# Fitting an antibody to a Pseudomonas single-stranded DNA-binding protein

A protein surface that mixes charged, polar and greasy groups poses an awkward problem: a binder must cover the greasy parts while replacing the hydrogen bonds that the polar parts made with water. The target here, a single-stranded DNA-binding protein from Pseudomonas, presented such a surface, with lysines, acidic residues and aromatic rings spread over strands and loops. The binder was an antibody Fv.

Target sequence: MELKVEVEGIKKSGVSKSNTPYFILACYVVLPGVKHPQACDLFSDKALNPGTYDVPAAFSIKENRPHFELKLSEAKGSKIGQAA

Starting heavy and light chains: VH: EVQLVESGPALVKPTQTLTLTCSFSGFSLSDSGVFISWIRQPPGKALEWLALIIDNSDDSYITYSSSLKTRLTISKDTSKSQVVLTMTNMDPVDTATYYCARGEIDTSSNGFALDLWGRGTLVTVSS VL: QPVLTQPPSASGTPGQRVTISCSGSSSNFGDYSVSWYQQVPGTAPKLLIYGNSKRESGVPDRFSGSKSATSASLAISGLQSEDEADYYCAAEEGSGSLYSVFGGGTKLTVL

A model of the two together, with the target as the first chain:
Amino acid sequence: MELKVEVEGIKKSGVSKSNTPYFILACYVVLPGVKHPQACDLFSDKALNPGTYDVPAAFSIKENRPHFELKLSEAKGSKIGQAA
Amino acid sequence: EVQLVESGPALVKPTQTLTLTCSFSGFSLSDSGVFISWIRQPPGKALEWLALIIDNSDDSYITYSSSLKTRLTISKDTSKSQVVLTMTNMDPVDTATYYCARGEIDTSSNGFALDLWGRGTLVTVSS
Amino acid sequence: QPVLTQPPSASGTPGQRVTISCSGSSSNFGDYSVSWYQQVPGTAPKLLIYGNSKRESGVPDRFSGSKSATSASLAISGLQSEDEADYYCAAEEGSGSLYSVFGGGTKLTVL
Repeated sequence: MELKVEVEGIKKSGVSKSNTPYFILACYVVLPGVKHPQACDLFSDKALNPGTYDVPAAFSIKENRPHFELKLSEAKGSKIGQAA
Repeated sequence: EVQLVESGPALVKPTQTLTLTCSFSGFSLSDSGVFISWIRQPPGKALEWLALIIDNSDDSYITYSSSLKTRLTISKDTSKSQVVLTMTNMDPVDTATYYCARGEIDTSSNGFALDLWGRGTLVTVSS
Repeated sequence: QPVLTQPPSASGTPGQRVTISCSGSSSNFGDYSVSWYQQVPGTAPKLLIYGNSKRESGVPDRFSGSKSATSASLAISGLQSEDEADYYCAAEEGSGSLYSVFGGGTKLTVL
């Protein structure tokens, strides 16, 4: 399952414990059944340029409730934004 | 010396709001990849992660336990080296030792771990 | 977030090797990072292992961690009486939205 994620830019970046980079990205996520994209900050090991991405979502069951998690490291550029 | 100390009331009545303060020294939340988490442990029971907060430029990056998120608020005051946790509508089942802990992000393993813990503070919820 | 299952207890005699397992309930457990904590009764937890297998500074090399797609394991070789404690695994989601969850804990008794 993939979700549309609109990356607006890098809000914060730094170097992690193992001297590898980290980023906090200002994003909007398009959720199924929700009319408007939802703002959220997302953690990433990659600097993503502003744009729309297709991001794989993994699901899991916790306490008999479905949860999904965005695999932002596997984000791919979206083709949908070309429909203008 | 690097340390964290939890402070707050030892006794809270049902329905009241709990406010806990984590005061830390020897490091800054503005240090790269550093975060503070809150964890609780009911007497004789397992650890339960509650929330984390990372400095995020002019504001904070925050996540909460999914089961408790509607009751939790976490905030920071970097100039005072403090993080504050607020938990609303306390109930006797929330009786626990509450810990604050420091950790560092580790993107090489897509993880983070809590490398320094406070001593904890026991909060009893009783009428 | 996964549910982490640990055996409630484990035991060994001094000098033996003991392993403590941590099983994840989620189909994507392989994507989580695992850490291990030691808690001596009446004290705060102490970090032993992070990033599945990396030893925290000051932790003896007789402690080691490993992880597969479905479980994680803490091994203690050369068991000592001071190792008697509760041990917790934790799984961390380190990409997207950062979350952590703890296992139920394992009480290790040194006979």

Nothing was measured in the laboratory; the structures were computed, and each effect was judged from the predicted interface. Residues are numbered sequentially along each chain, not by an antibody scheme. Each variant was built on, and compared with, the best design so far, called the baseline.

## 1. Heavy G33S and Y61A

In summary, heavy G33S with Y61A was a large predicted setback. Heavy G33, in CDR-H1, had hydrogen-bonded through its backbone to target Y22, while heavy Y61, in CDR-H2, had rested against target I24 and D41. The variant could not be placed reliably. Removing the aromatic ring may have cost useful packing, but the replacements were not tested separately.

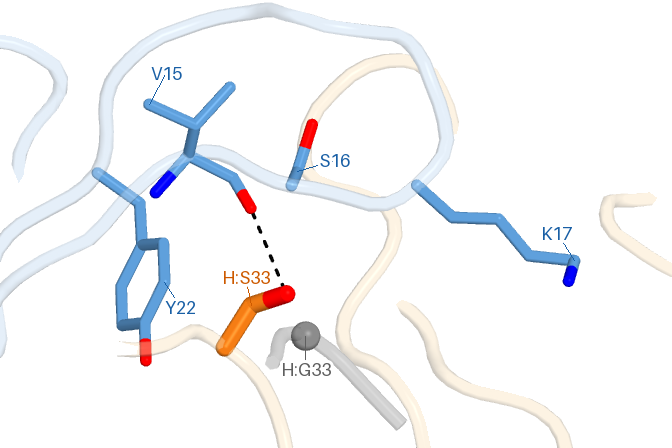
Heavy G33S near target V15, S16, K17 and Y22, with the old side chain gray, the new one orange and target residues blue. These views use one predicted model apiece and draw its polar contacts as dashes; some don't hold up in repeat predictions, and the text doesn't count them.

## 2. Heavy D106S and S108T

Against the baseline, heavy D106S with S108T was predicted to bind more weakly. Both original CDR-H3 residues had hydrogen-bonded to target S18, and the backbone of heavy S108 also to target T20. The new side chains could still form hydrogen bonds, so reach or shape may have mattered, though no dependable structure emerged to show it.

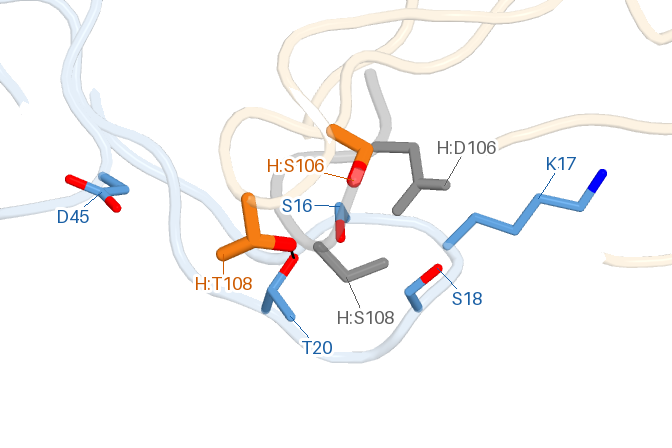
Heavy D106S and S108T near target S16, K17, S18 and T20.

## 3. Heavy T107S and S108A

In the computational screen, heavy T107S with S108A was predicted to weaken binding. Heavy T107 had hydrogen-bonded to target S16, T20 and the P21 backbone while touching Y22, F43 and D45. The pair removed its methyl group and the neighboring serine's hydroxyl. The variant's position was too uncertain to reveal which contacts survived.

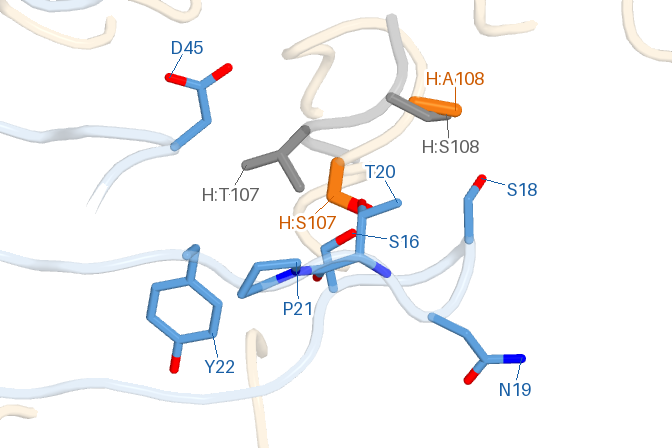
Heavy T107S and S108A, laid onto the earlier design's pose, near target S16, S18, T20 and Y22.

## 4. Heavy S32A and D55S

The model suggested that heavy S32A with D55S left affinity far lower than before. Heavy S32 had hydrogen-bonded to the backbone of target V15, and heavy D55 had held target K12 by a salt bridge and a backbone hydrogen bond. Losing a hydroxyl and a charge together might have loosened this edge of the site, but no trustworthy arrangement was found.

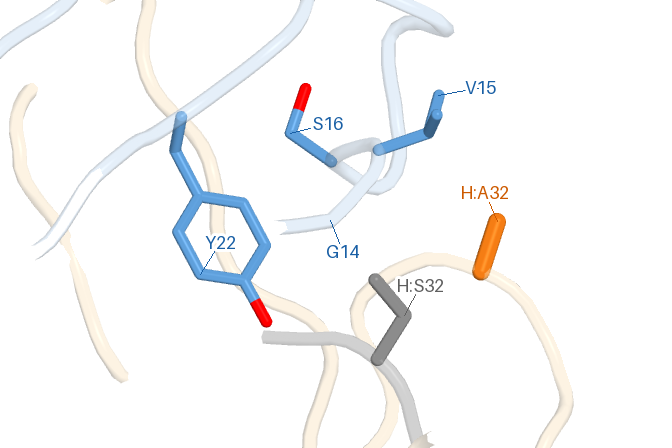
Heavy S32A near target G14, V15, S16 and Y22.

## 5. Heavy D59W

Heavy D59W amounted to a large predicted setback. This CDR-H2 aspartate had formed a salt bridge with target K11, although it also lay near the like-charged target D41. With tryptophan, the binding geometry became uncertain. The lost charge pair, the added bulk or both probably outweighed any relief from repulsion.

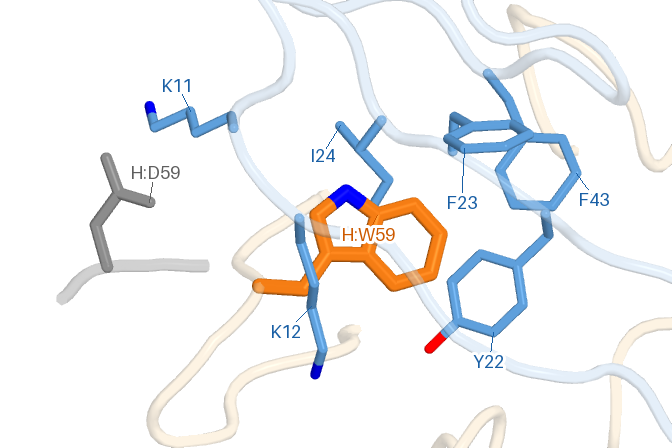
Heavy D59W, laid onto the earlier design's pose, near target K11, K12, I24 and F43.

## 6. Heavy G33N and light E93Y

Relative to the baseline, heavy G33N with light E93Y gave stronger predicted binding, and both were carried forward. Light E93, in CDR-L3, had placed a negative charge near target E69. Tyrosine instead lay against E69 and hydrogen-bonded to the backbone of target L70, plausibly turning repulsion into useful contact.

Heavy N33 only grazed target V15, S16, K17 and Y22, and the backbone bond to Y22 passed to heavy S32. Heavy I105 gained packing with target S16 and Y22, while heavy D55 lost its salt bridge. Neither replacement could be credited alone.

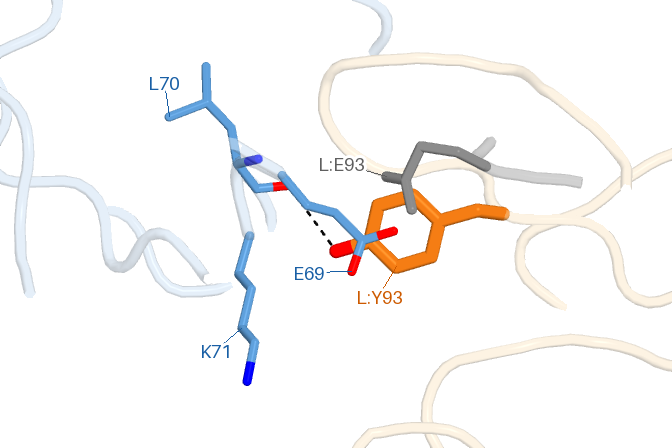
Light E93Y beside target E69, L70 and K71.

## 7. Heavy T107L and light Y93W

The screen predicted that heavy T107L with light Y93W would weaken binding. Leucine kept the threonine's packing but none of its hydrogen bonds to target S16, T20 and P21. Tryptophan touched target E69 and K71 but lacked the tyrosine's bond to the L70 backbone, which light S95 now engaged. Greasy bulk seemed a poor substitute for these hydroxyl groups, though either replacement could have been responsible.

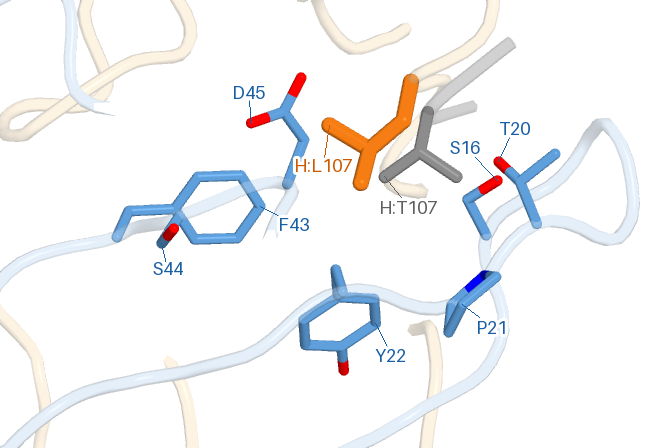
Heavy T107L among target S16, T20, P21, Y22 and F43.

## 8. Heavy S32N and light G94R

With heavy S32N and light G94R, modelled affinity fell below the baseline. Asparagine preserved the backbone bond to target Y22. Where glycine had merely brushed target F43, arginine leaned on it and formed a salt bridge with target D45. Elsewhere, heavy N56 lost its bond to target D41, and heavy I105 and T107 lost packing with target S16 and Y22, respectively. The new charge pair may have come at the expense of the surrounding fit.

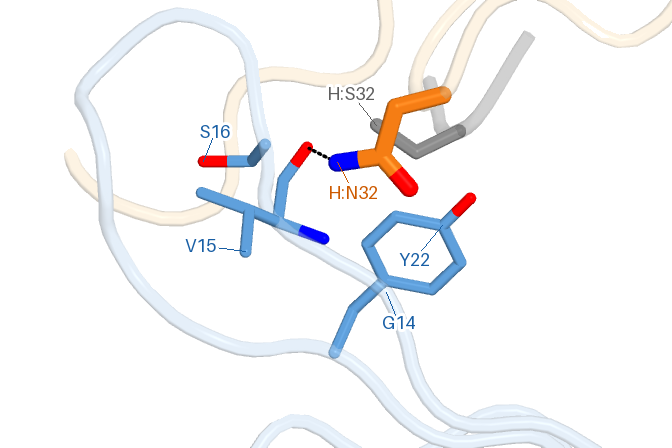
Heavy S32N near target G14, V15, S16 and Y22.

## 9. Heavy T107S and S108A

On the current baseline, heavy T107S with S108A was a neutral change in the prediction, and it was not adopted. Serine retained the hydrogen bonds to target S16, T20 and P21 and still touched Y22, though no longer F43 or D45. Alanine gave up the bond to target S18 but made one to T20 through its backbone. Keeping a hydroxyl at heavy 107 may have been enough here. The same pair had fared worse in variant 3, so its effect depended on the rest of the binder.

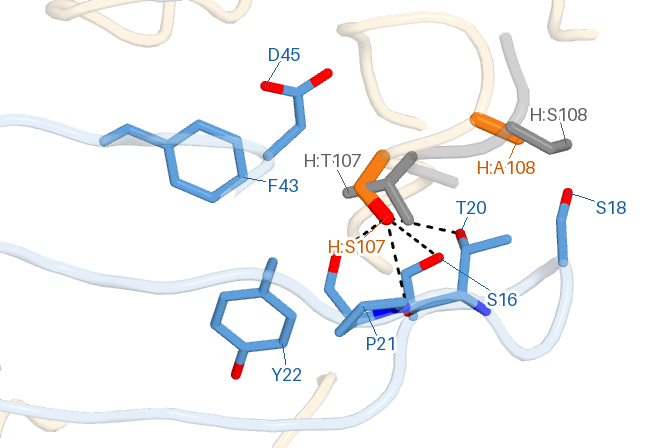
Heavy T107S and S108A near target S16, S18, T20, P21 and Y22.

## 10. Heavy S32G and Y61R

Compared with the baseline, heavy S32G with Y61R was far weaker in predicted binding. Heavy S32 had supplied a backbone bond to target Y22, and heavy Y61 had covered target I24, D41 and L42. No credible complex resulted. As in variant 1, losing the ring over a partly greasy patch was a plausible cause, although glycine could also have loosened CDR-H1.

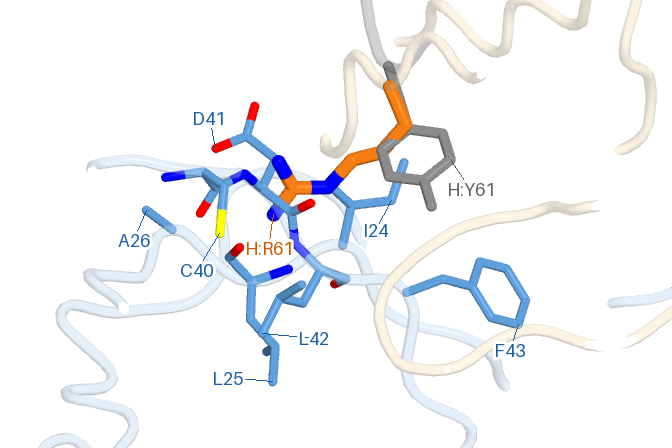
Heavy Y61R, laid onto the earlier design's pose, near target I24, D41, L42 and F43.

## 11. Heavy T107Y and light L98V

In the screen, heavy T107Y with light L98V was predicted to weaken binding. Tyrosine touched target Y22, F43, S44 and D45 and hydrogen-bonded to the D45 backbone, but abandoned S16, T20 and P21. Valine, like leucine before it, contacted target F43, as heavy I54 and F112 now did too. The tyrosine's hydroxyl probably sat too far out to serve the threonine's partners.

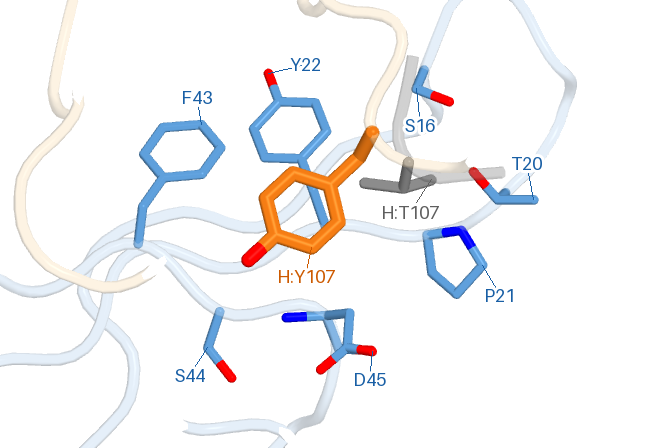
Heavy T107Y among target S16, T20, Y22, F43 and D45.

## 12. Heavy D55W and I105Q

The model suggested that heavy D55W with I105Q lowered affinity sharply. Heavy D55 had bonded through its backbone to target K12. Heavy I105 had nestled against target S16, Y22 and F43, with a backbone-to-backbone bond to K17. The variant's placement was unresolved, but a polar amide against aromatic rings, or a bulky ring beside K12, could each have been costly.

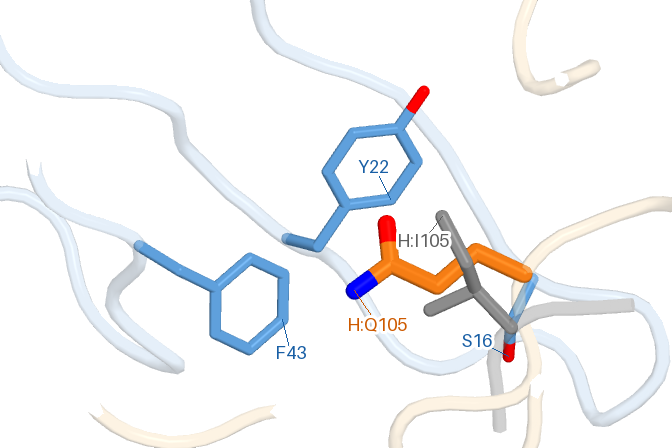
Heavy I105Q near target S16, Y22 and F43.

## 13. Heavy A113W

Heavy A113W proved a predicted improvement and joined the baseline. The CDR-H3 alanine had made no consistent target contact, and tryptophan only skimmed target K17. Heavy I54 and Y61 gained packing with target F43, while light E56 lost its salt bridge to K17 and heavy N56 its bond to target D41. Such slight direct contact did not explain the gain; the ring may have helped position neighboring loops.

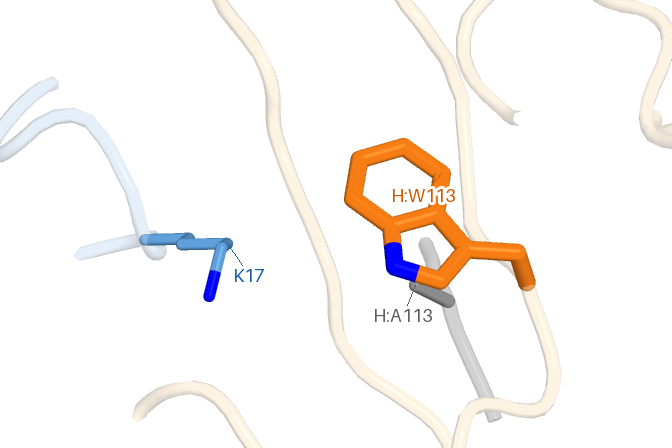
Heavy A113W beside target K17.

## 14. Light Y32K and G96L

Set against the baseline, light Y32K with G96L was predicted to bind far more weakly. Light Y32, in CDR-L1, had touched and hydrogen-bonded to target E69; lysine found no lasting partner despite its complementary charge. Light G96 had made a backbone-to-backbone bond with target F43, whereas leucine contacted target C40. The whole binder shifted, breaking the heavy D59 salt bridge to target K11 and the heavy D55 bond to K12. The glycine's close approach may have left no room for a large side chain.

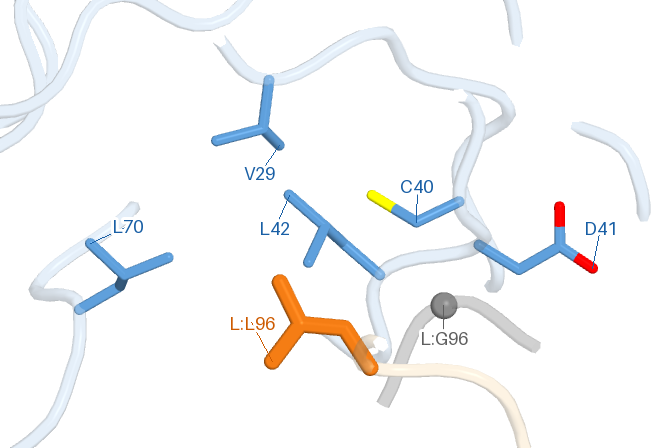
Light G96L, with the old binder laid onto the new pose, near target V29, C40, D41, L42 and L70.

## 15. Heavy N56D and T107S

The screen predicted weaker binding for heavy N56D with T107S. Heavy N56, in CDR-H2, had rested against target K12, but aspartate made no persistent contact, even with that lysine available. Serine kept the threonine's hydrogen bonds yet lost packing with target Y22, F43 and D45. Since serine had been tolerated in variant 9, the aspartate was a suspect, though this pair could not settle the question.

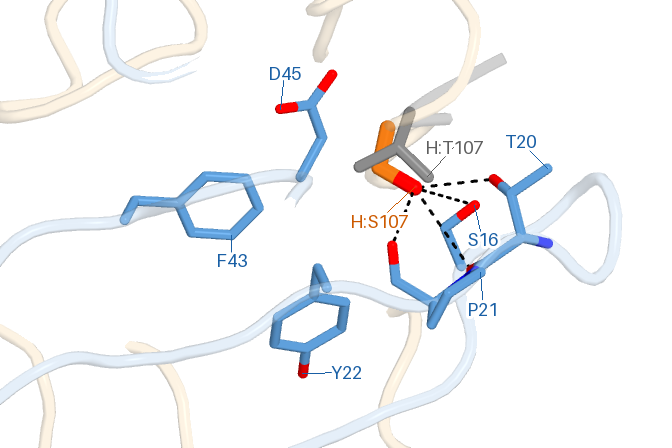
Heavy T107S among target S16, T20, P21, Y22 and F43.

## 16. Heavy N56A and I105L

The model suggested that heavy N56A with I105L left affinity higher than before, and both were kept. Alanine still touched target K12. Leucine preserved the backbone bond to target K17 and the packing with Y22 and F43, while heavy D59 gained packing with target K11. These nearly unchanged contacts offered little explanation, though a subtly better fit was possible.

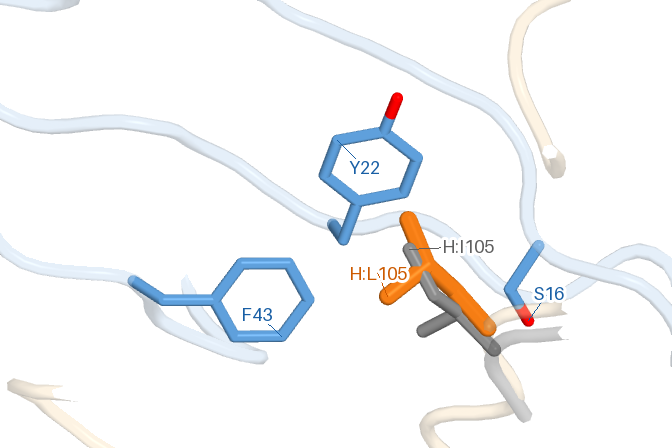
Heavy I105L beside target S16, Y22 and F43.

## What this target wants from a binder

The best design carried heavy G33N, N56A, I105L and A113W with light E93Y. It was predicted to bind far better than the start, with a confidently modelled interface.

Final heavy and light chains: VH: EVQLVESGPALVKPTQTLTLTCSFSGFSLSDSNVFISWIRQPPGKALEWLALIIDASDDSYITYSSSLKTRLTISKDTSKSQVVLTMTNMDPVDTATYYCARGELDTSSNGFWLDLWGRGTLVTVSS VL: QPVLTQPPSASGTPGQRVTISCSGSSSNFGDYSVSWYQQVPGTAPKLLIYGNSKRESGVPDRFSGSKSATSASLAISGLQSEDEADYYCAAEYGSGSLYSVFGGGTKLTVL

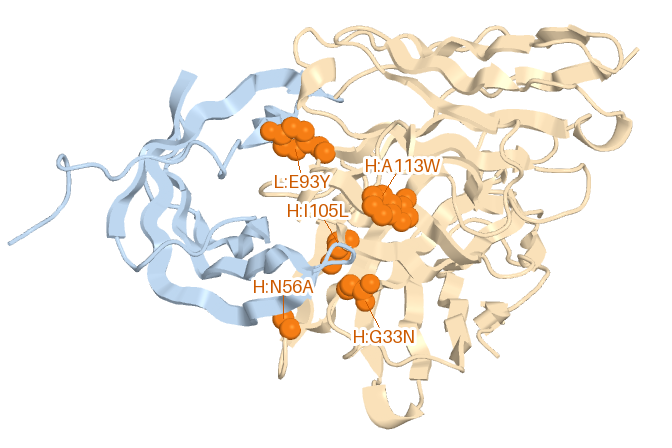
The final complex, with the target pale blue, the binder pale orange and side chains that differ from the start as orange spheres.

The predictions favored a greasy center with closely fitted polar partners around it, though most evidence came from paired replacements. Around target F43, they favored an aromatic ring at heavy 61, leucine at heavy 105, which also met target Y22, and glycine at light 96 for a close backbone approach. Target S16, T20 and P21 suited a small hydroxyl-bearing residue at heavy 107, with threonine the safer choice, while heavy D106 and S108 served target S18.

At the edges, the predictions favored aspartate at heavy 59 for target K11, tyrosines at light 32 and 93 for target E69, and alanine at heavy 56 beside target K12. Tryptophan at heavy 113, near target K17, helped in isolation.

They argued against bulk at heavy 55, 59 and 107 or light 96, giving up the ring at heavy 61, and an acid facing target E69. Adding a charge simply because the target offered its opposite never accompanied a predicted gain.